The target is a DUF1540 domain-containing protein from Lachnospiraceae.

Target sequence: MTALDCNVSTCGFNDERCCCRSEIDVKGTKADHTDDTCCGSFKKESSEFQNSTRTPNTNLSVGCEAVNCAFNDGNKCSADHIDIAGSSANDAGQTICSSFTCK

Starting antibody Fv, with VH and VL each numbered sequentially: VH: EVQLVESGGGLVQPGRSLTLSCGASGFTFSLHYMHWVRQAPGKGLEWVSGIFPNGLQMGYADSVKGRFIISRDNAKNSLYLHMRSLTAEDTALYYCAKGPPVGASSGYTFAYWGQGTLVTVSS VL: QSVLTQPPSVSAAPGQKVAISCSGSTSNIGRSYVSWYQQFPGTAPKLLLYDNNKRPSGIPDRFSGSKSGTSATLGITGLQTGDEAVYFCSTQDRRLNAALFGGGTKLTVL

Backbone model:
Amino acid sequence: MTALDCNVSTCGFNDERCCCRSEIDVKGTKADHTDDTCCGSFKKESSEFQNSTRTPNTNLSVGCEAVNCAFNDGNKCSADHIDIAGSSANDAGQTICSSFTCK
Amino acid sequence: EVQLVESGGGLVQPGRSLTLSCGASGFTFSLHYMHWVRQAPGKGLEWVSGIFPNGLQMGYADSVKGRFIISRDNAKNSLYLHMRSLTAEDTALYYCAKGPPVGASSGYTFAYWGQGTLVTVSS
Amino acid sequence: QSVLTQPPSVSAAPGQKVAISCSGSTSNIGRSYVSWYQQFPGTAPKLLLYDNNKRPSGIPDRFSGSKSGTSATLGITGLQTGDEAVYFCSTQDRRLNAALFGGGTKLTVL
Repeated sequence: MTALDCNVSTCGFNDERCCCRSEIDVKGTKADHTDDTCCGSFKKESSEFQNSTRTPNTNLSVGCEAVNCAFNDGNKCSADHIDIAGSSANDAGQTICSSFTCK
Repeated sequence: EVQLVESGGGLVQPGRSLTLSCGASGFTFSLHYMHWVRQAPGKGLEWVSGIFPNGLQMGYADSVKGRFIISRDNAKNSLYLHMRSLTAEDTALYYCAKGPPVGASSGYTFAYWGQGTLVTVSS
Repeated sequence: QSVLTQPPSVSAAPGQKVAISCSGSTSNIGRSYVSWYQQFPGTAPKLLLYDNNKRPSGIPDRFSGSKSGTSATLGITGLQTGDEAVYFCSTQDRRLNAALFGGGTKLTVL
């Protein structure tokens, strides 16, 4: 389990910088900078979220495809805390893992 | 040994600008969140701003948003606070504070502090 | 500006113990780790506790911390005259995305 802080307020799963998913996946298999990563679990806020009950989590399971990240351990994040950024994102590609650290 | 040395404080008139600097040594600067925290004379502590290790994400207290800009130069192990439109309410001792390394915690733990640089905003 | 609530002062005799409270809300203490700082007159603050109850190297075990709900507590046992200082709590507020400090508690050792 990894602590998460997420500023992507355009994501339907975001609630006060917490994520309502129990797990997420960070993309960027060939990433060597933060800009090459993203939250692959992003979904843009829409009317479908308005009628659902969602529980914000401060901790969740983080999968990670960014094999060049120092925290990547068998496609799981080994960091105790990560930040996801992209406050005005319209799609997953406009998000990043701000905690990405190249080996 | 961790060292943080602030500079650039002084007496300024309201409405003017000032840039604070903090020189860091004794740790891998580029891996750590860094912060400015201020303390008005005889008052408590107020977090002003923080910056991610890579320098690309920043946070600001509401009282300074739009007026202050935090930045860092990882090649020079230096943290900066660019302050515009200063008012008397900005009078304080400004501390440079070392945050945790990336990946360890939320970034809002202030493990080491400098001695501060005094900013006085007065006519 | 939001401030975590601490008592303005506490006092006790040498050798005794005190507890210093820090009250917040769900968006801060309820969802974020608490840290505590000790400040002597004329000096910079010093990290005393982090992650609610962890001591940095060099901090004696008579300093302890706990958190329950939206409140946190700093406990100090075996009080010494050298413990006279102001104590601040701090945490991230996730709604504001900012660090908050309590107003500070002045400890007097009589």

Every structure and outcome below reflects a computed view of the interface, and none was measured at the bench.

## Variant 1: VL R31L and R94N

Two VL arginines go at once. Arg31 forms a salt bridge with target Glu16 and rests against target Thr58, while Arg94 hydrogen-bonds to the target's Leu4 backbone and touches its Cys18 and Thr58.

Benchmarked against the starting design, our first baseline, this variant ranks far lower for predicted binding and is dropped. No reliable bound pose emerges, so there are no new contacts to inspect. Removing two positive charges near acidic target residues is a plausible cause, though their contributions can't be separated.

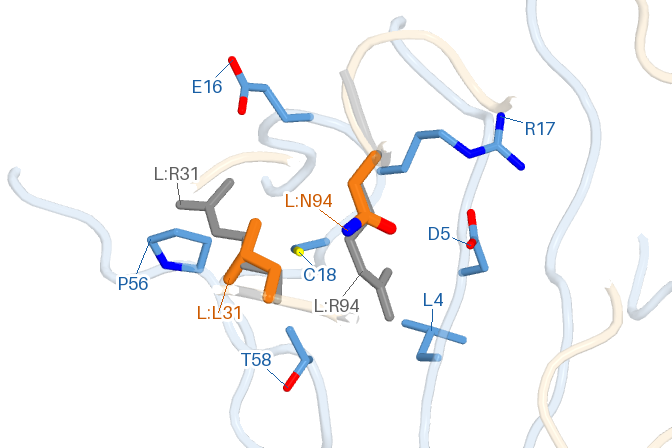
VL R94N and R31L are overlaid on the baseline pose near target Leu4, Glu16 and Thr58, with old side chains gray, new ones orange and target residues blue. Each close-up shows one of several predicted models, with close polar atoms joined by dashes; the text goes by what most predictions agree on, which may be fewer bonds.

## Variant 2: VH L56I and A111E

Neither VH Leu56 in CDR-H2 nor VH Ala111 in CDR-H3 has a consistent contact with the target.

There is reason to expect that this pair makes binding stronger, and both mutations enter the baseline. The new residues make no consistent contact either, and the backbone hydrogen bond from VH Ser105 to target His81 disappears. The contacts don't explain the gain; an indirect effect on loop shape is one possibility.

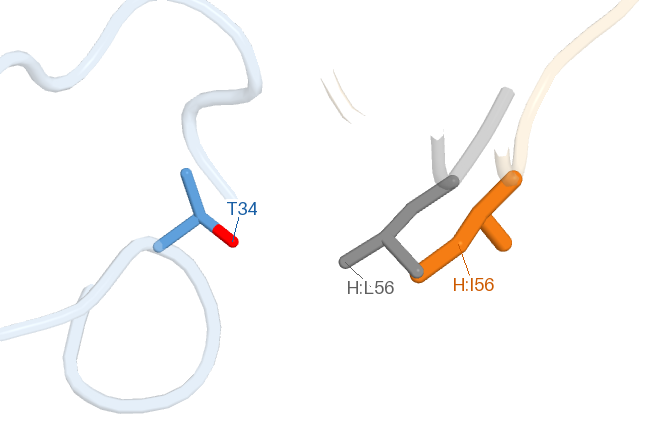
VH L56I is shown with target Thr34.

## Variant 3: VH Y33P, G103R and S106Y, with VL R95Q

VH Tyr33 hydrogen-bonds to target Asp83, and VH Gly103 pairs backbone to backbone with target Asp80 and His81. VH Ser106 grazes that histidine, while VL Arg95 lies against target Glu16.

Introduced into the binder, these mutations give a predicted affinity that is severely compromised, and the baseline stays. The binding mode becomes uncertain. Proline cannot supply the tyrosine's hydrogen bond, and arginine may crowd the backbone pairing, but any of the four could contribute.

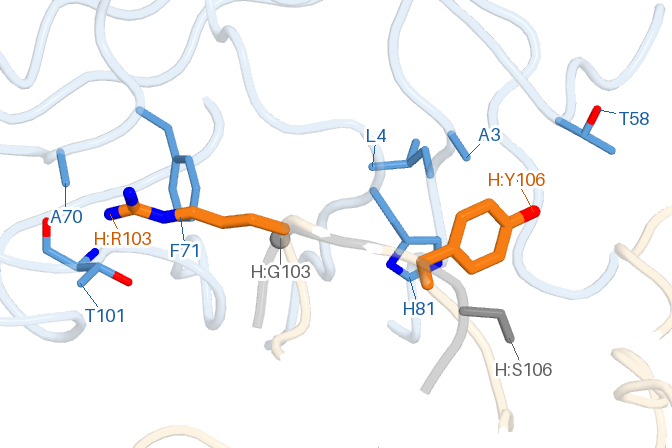
VH G103R and S106Y are overlaid on the baseline pose near target Phe71, His81 and Thr101.

## Variant 4: VH Y33F, G103A, S105P and S106P

This set again changes VH Tyr33, the partner of target Asp83, and VH Gly103, the partner of target Asp80 and His81. Both VH serines only brush target His81.

Against the baseline, the variant ranks much lower for modelled binding, has no dependable pose and is discarded. Phenylalanine keeps the ring but lacks the hydrogen-bonding hydroxyl. Consecutive prolines restrict the backbone and, together with the loss of glycine, may bend CDR-H3 away from its pairing geometry.

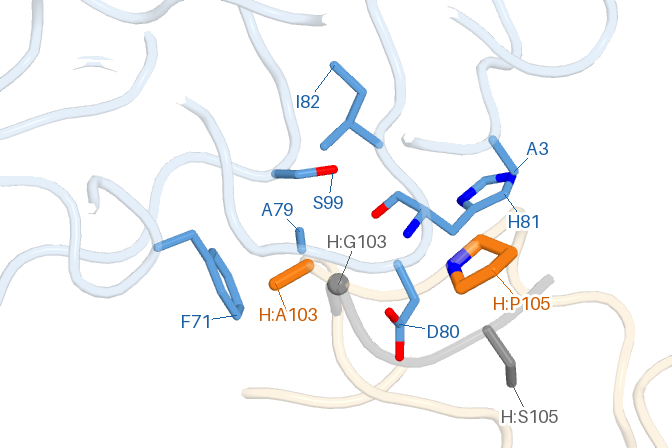
VH G103A and S105P are overlaid on the baseline pose beside target Ala79, Asp80 and His81.

## Variant 5: VH A104P and S106N, with VL S27D and R94N

VH Ala104, VH Ser106 and VL Ser27 make glancing contacts with target Asp80, His81 and Glu16, respectively. VL Arg94 now hydrogen-bonds to the target backbone at Leu4 and Arg17 and touches target Cys18.

Expect these mutations to make binding much weaker; none is kept. With no convincing pose, the reason is a guess. Losing the arginine and adding an aspartate near target Glu16 probably worsens the charge match, and proline could distort CDR-H3.

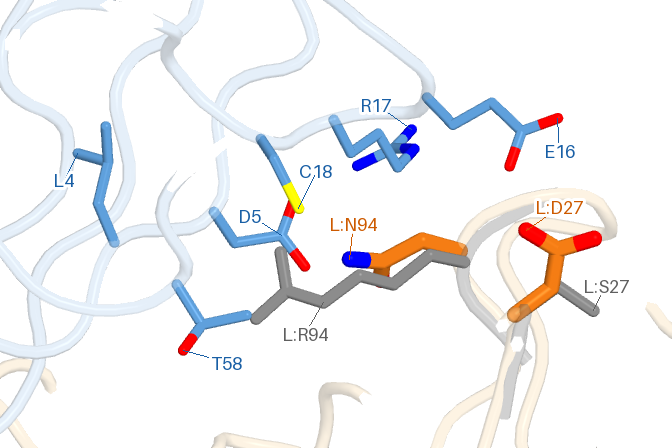
VL R94N and S27D are overlaid on the baseline pose near target Leu4, Glu16 and Arg17.

## Variant 6: VH F52K and V102N

VH Phe52 sits against target Asp83 and Ser98, and VH Val102 against target Ser99.

Together the mutations give a sharply reduced computed affinity and no trustworthy pose, so the baseline holds. You might expect lysine to pair with the aspartate, but charged and polar groups are costly to strip of water. These target strands may prefer nonpolar cover despite their own polar side chains.

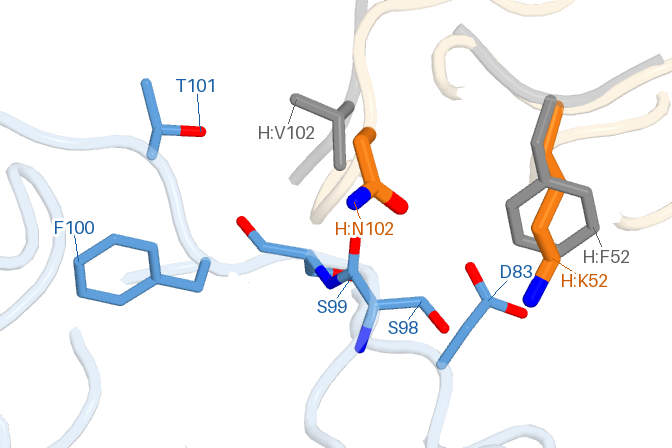
VH F52K and V102N are overlaid on the baseline pose by target Asp83, Ser98 and Ser99.

## Variant 7: VH S105A with VL R31S

VH Ser105 only skims target His81, whereas VL Arg31 holds the salt bridge to target Glu16 and contacts target Thr58.

Compared with the baseline, this variant ranks far lower for predicted binding and is set aside. Its placement on the target is unresolved. The arginine is the likelier cause, since serine has neither its charge nor its reach, and variant 1 also lost it. Neither variant changes it alone, though.

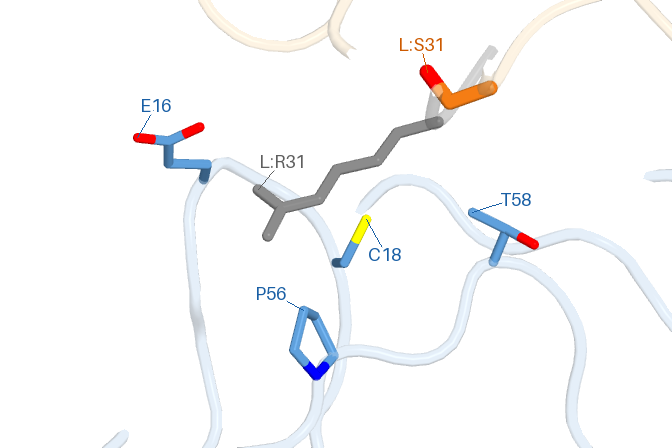
VL R31S is shown with target Glu16, Cys18, Pro56 and Thr58.

## Variant 8: VH F52L and N54I

Both sites are in CDR-H2. VH Phe52 covers target Asp83 and Ser98, while VH Asn54 has no regular partner on the target.

The prediction is that this pair strengthens binding, and it joins the baseline. VH Leu52 still contacts target Asp83, and VH Ile54 reaches target Ser98 and the helix residue Thr34. VH Tyr33 adds packing against target Asp83, as does VL Arg94 against target Glu16, while VH Gln57 loses its hydrogen bond to target Ser98. Two aliphatic side chains may fit this surface better than one ring, consistent with the nonpolar preference suggested by variant 6.

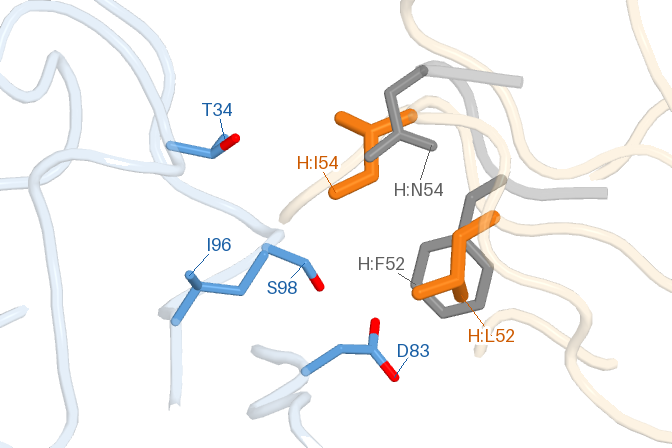
VH F52L and N54I are shown with target Thr34, Asp83, Ile96 and Ser98.

## Variant 9: VH I54T and G103L

VH Ile54 rests on target Thr34 and Ser98, and VH Gly103 bonds to the target backbone at Asp80 and His81.

With these mutations, modelled affinity is badly compromised, and both are rejected. No clear pose remains. Threonine offers less nonpolar surface than isoleucine, and leucine probably needs more room than the closely paired backbones allow.

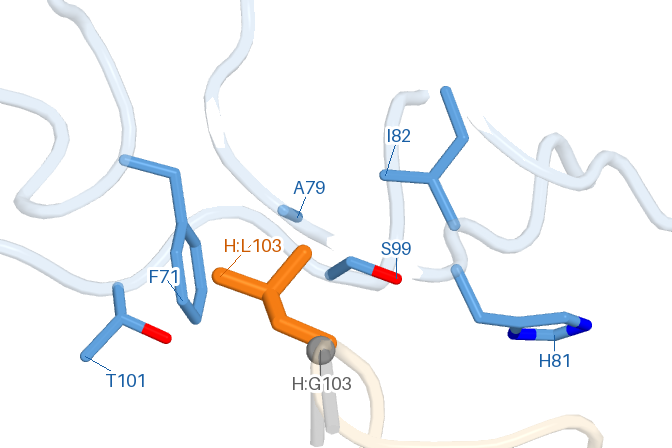
VH G103L is overlaid on the baseline pose among target Phe71, Ala79, His81 and Ile82.

## Variant 10: VH Y33R, I56P, G103K and S105K

VH Tyr33 both hydrogen-bonds to and leans on target Asp83, and VH Gly103 pairs with target Asp80 and His81. VH Ile56 lightly touches target Asn7, Ala85 and Ile96, and VH Ser105 grazes target His81.

The variant ranks far below the baseline for computed binding, lacks a credible pose and goes no further. Adding positive charge near target aspartates is apparently not enough, perhaps because the long side chains disrupt existing hydrogen bonds.

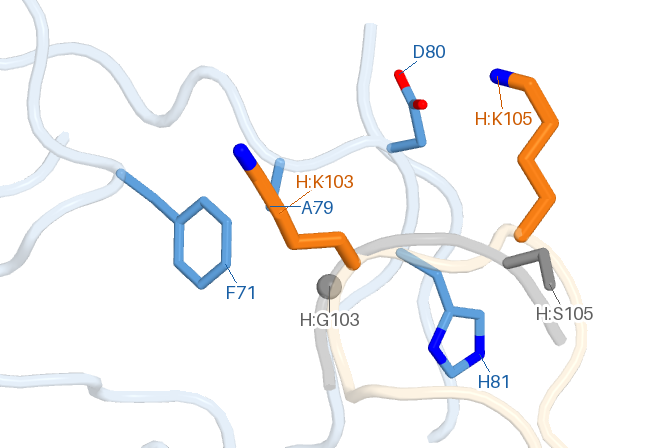
VH G103K and S105K are overlaid on the baseline pose near target Phe71, Asp80 and His81.

## Variant 11: VL R94L and N97Q

In CDR-L3, VL Arg94 bonds to the target's backbone at Leu4 and Arg17 and lies against its Glu16 and Cys18. VL Asn97 hydrogen-bonds to and nestles against target Arg17.

There is reason to expect much weaker binding, so the baseline is unchanged. The complex has no well-defined arrangement. Leucine's side chain cannot donate hydrogen bonds, and glutamine's extra methylene may push its amide out of position.

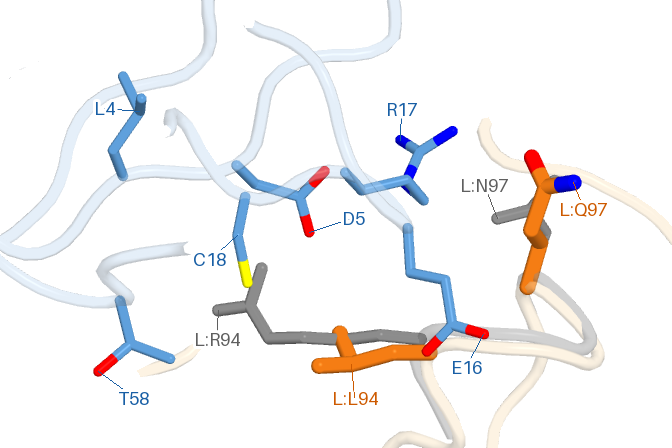
VL R94L and N97Q are overlaid on the baseline pose beside target Leu4, Glu16, Arg17 and Cys18.

## Variant 12: VH G103Y with VL N97L

VH Gly103 supplies the backbone pairing with target Asp80 and His81, and VL Asn97 a hydrogen bond to target Arg17.

Put into the binder, this pair gives a far poorer predicted affinity and is not retained. The new contacts can't be read reliably. A ring in place of glycine may obstruct one patch, while leucine removes the amide from the other.

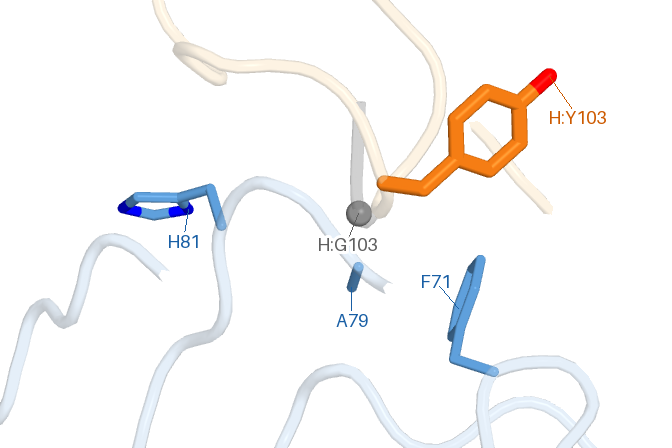
VH G103Y is shown with target Phe71, Ala79 and His81.

## Variant 13: VH A104R and G107T, with VL P56A and R95K

VH Ala104 brushes target Asp80, and VL Arg95 lies against target Glu16. VH Gly107 and VL Pro56 have no lasting target contact.

Benchmarked against the baseline, this variant ranks higher for predicted binding, and all four mutations carry forward. VH Thr107 now sits against target His81, VH Arg104 only grazes target Asp80 and His81, VL Lys95 keeps the contact with target Glu16, and VL Ala56 remains uninvolved.

VL Arg94 also changes partners. It gives up its target backbone hydrogen bonds and its contact with target Glu16, gaining a salt bridge to target Asp5 and packing against target Thr58. That bridge and the threonine contact plausibly help, but no single mutation can take the credit.

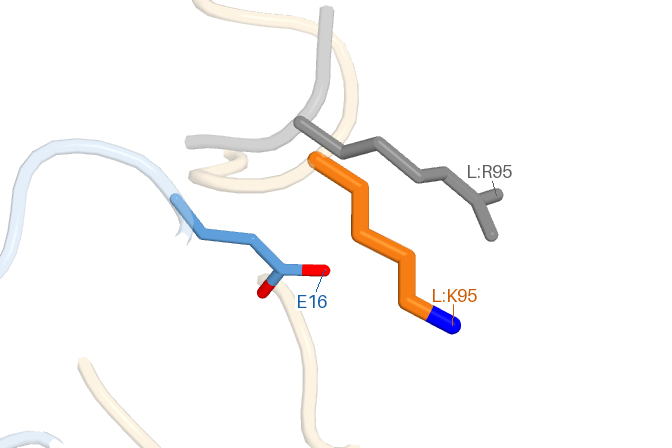
VL R95K is shown with target Glu16.

## Variant 14: VH Y33I with VL R94L

VH Tyr33 bonds to and covers target Asp83. VL Arg94 bridges to the target's Asp5 and touches its Cys18 and Thr58.

These mutations are expected to weaken binding greatly, and the baseline stands. No pose is well supported. The likely problem is that two target carboxylates each lose a polar partner, which aliphatic side chains cannot replace.

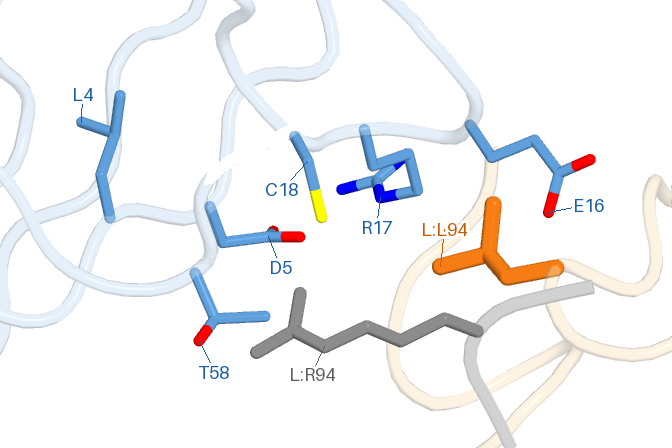
VL R94L is shown with target Asp5, Cys18 and Thr58.

## Variant 15: VL Q92K and N97Q

VL Gln92 hydrogen-bonds to target Asp5, and VL Asn97 bonds to and rests against target Arg17.

Introduced together, the mutations leave computed affinity heavily compromised and the pose uncertain, so neither is adopted. Lysine could in principle pair with target Asp5, but VL Arg94 already does, and another positive charge may be unwelcome. The longer amide at VL position 97, shared with variant 11, is also a suspect.

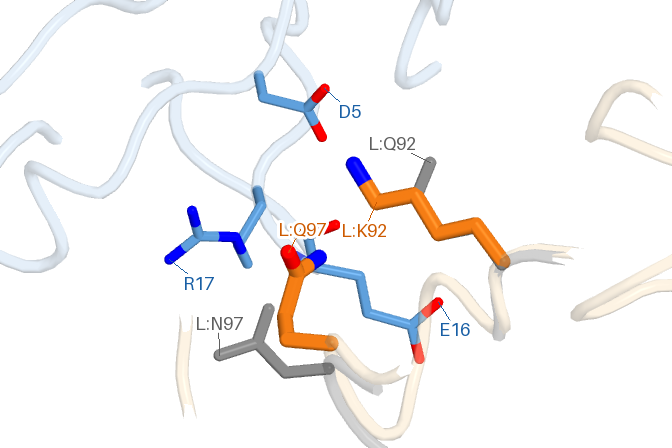
VL Q92K and N97Q are overlaid on the baseline pose near target Asp5, Glu16 and Arg17.

## What this target wants

The best design is variant 13, which ranks far above the start for predicted binding. It carries VH F52L, N54I, L56I, A104R, G107T and A111E, plus VL P56A and R95K.

Final sequence: VH: EVQLVESGGGLVQPGRSLTLSCGASGFTFSLHYMHWVRQAPGKGLEWVSGILPIGIQMGYADSVKGRFIISRDNAKNSLYLHMRSLTAEDTALYYCAKGPPVGRSSTYTFEYWGQGTLVTVSS VL: QSVLTQPPSVSAAPGQKVAISCSGSTSNIGRSYVSWYQQFPGTAPKLLLYDNNKRASGIPDRFSGSKSGTSATLGITGLQTGDEAVYFCSTQDRKLNAALFGGGTKLTVL

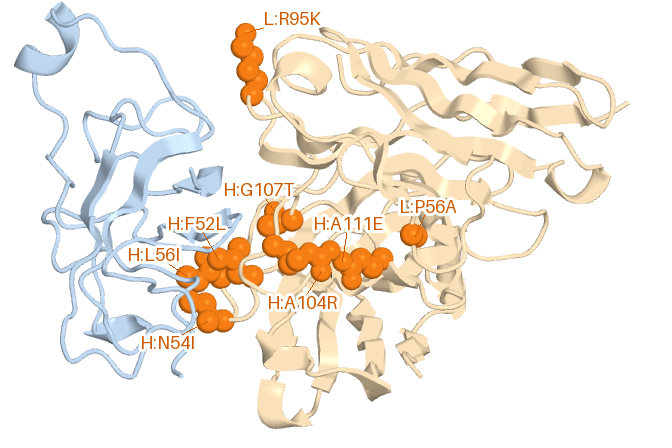
The whole final complex is shown with the target pale blue, the binder pale orange and side chains that differ from the start as orange spheres.

On VH, the predictions favor a close fit against the target's strands. That means Tyr33 to hydrogen-bond with target Asp83, and Gly103, free of a side chain, to pair with the target backbone at Asp80 and His81. Nonpolar VH Leu52, Ile54 and Val102 cover target Asp83, Ser98 and Ser99, respectively, and the compact VH Thr107 meets target His81.

On VL, they favor charged and polar partners: Arg31 for target Glu16, Arg94 and Gln92 for target Asp5, and the short amide of Asn97 for target Arg17. Either arginine or lysine at VL position 95 can lie against target Glu16.

The predictions argue against replacing VH Tyr33 or Gly103, putting prolines at VH positions 104 to 106, making the nonpolar VH contacts polar, removing VL Arg31 or Arg94, or swapping the VL amides at 92 and 97. Every variant combines mutations, so each of these preferences is an inference, firmest where it recurs in different combinations.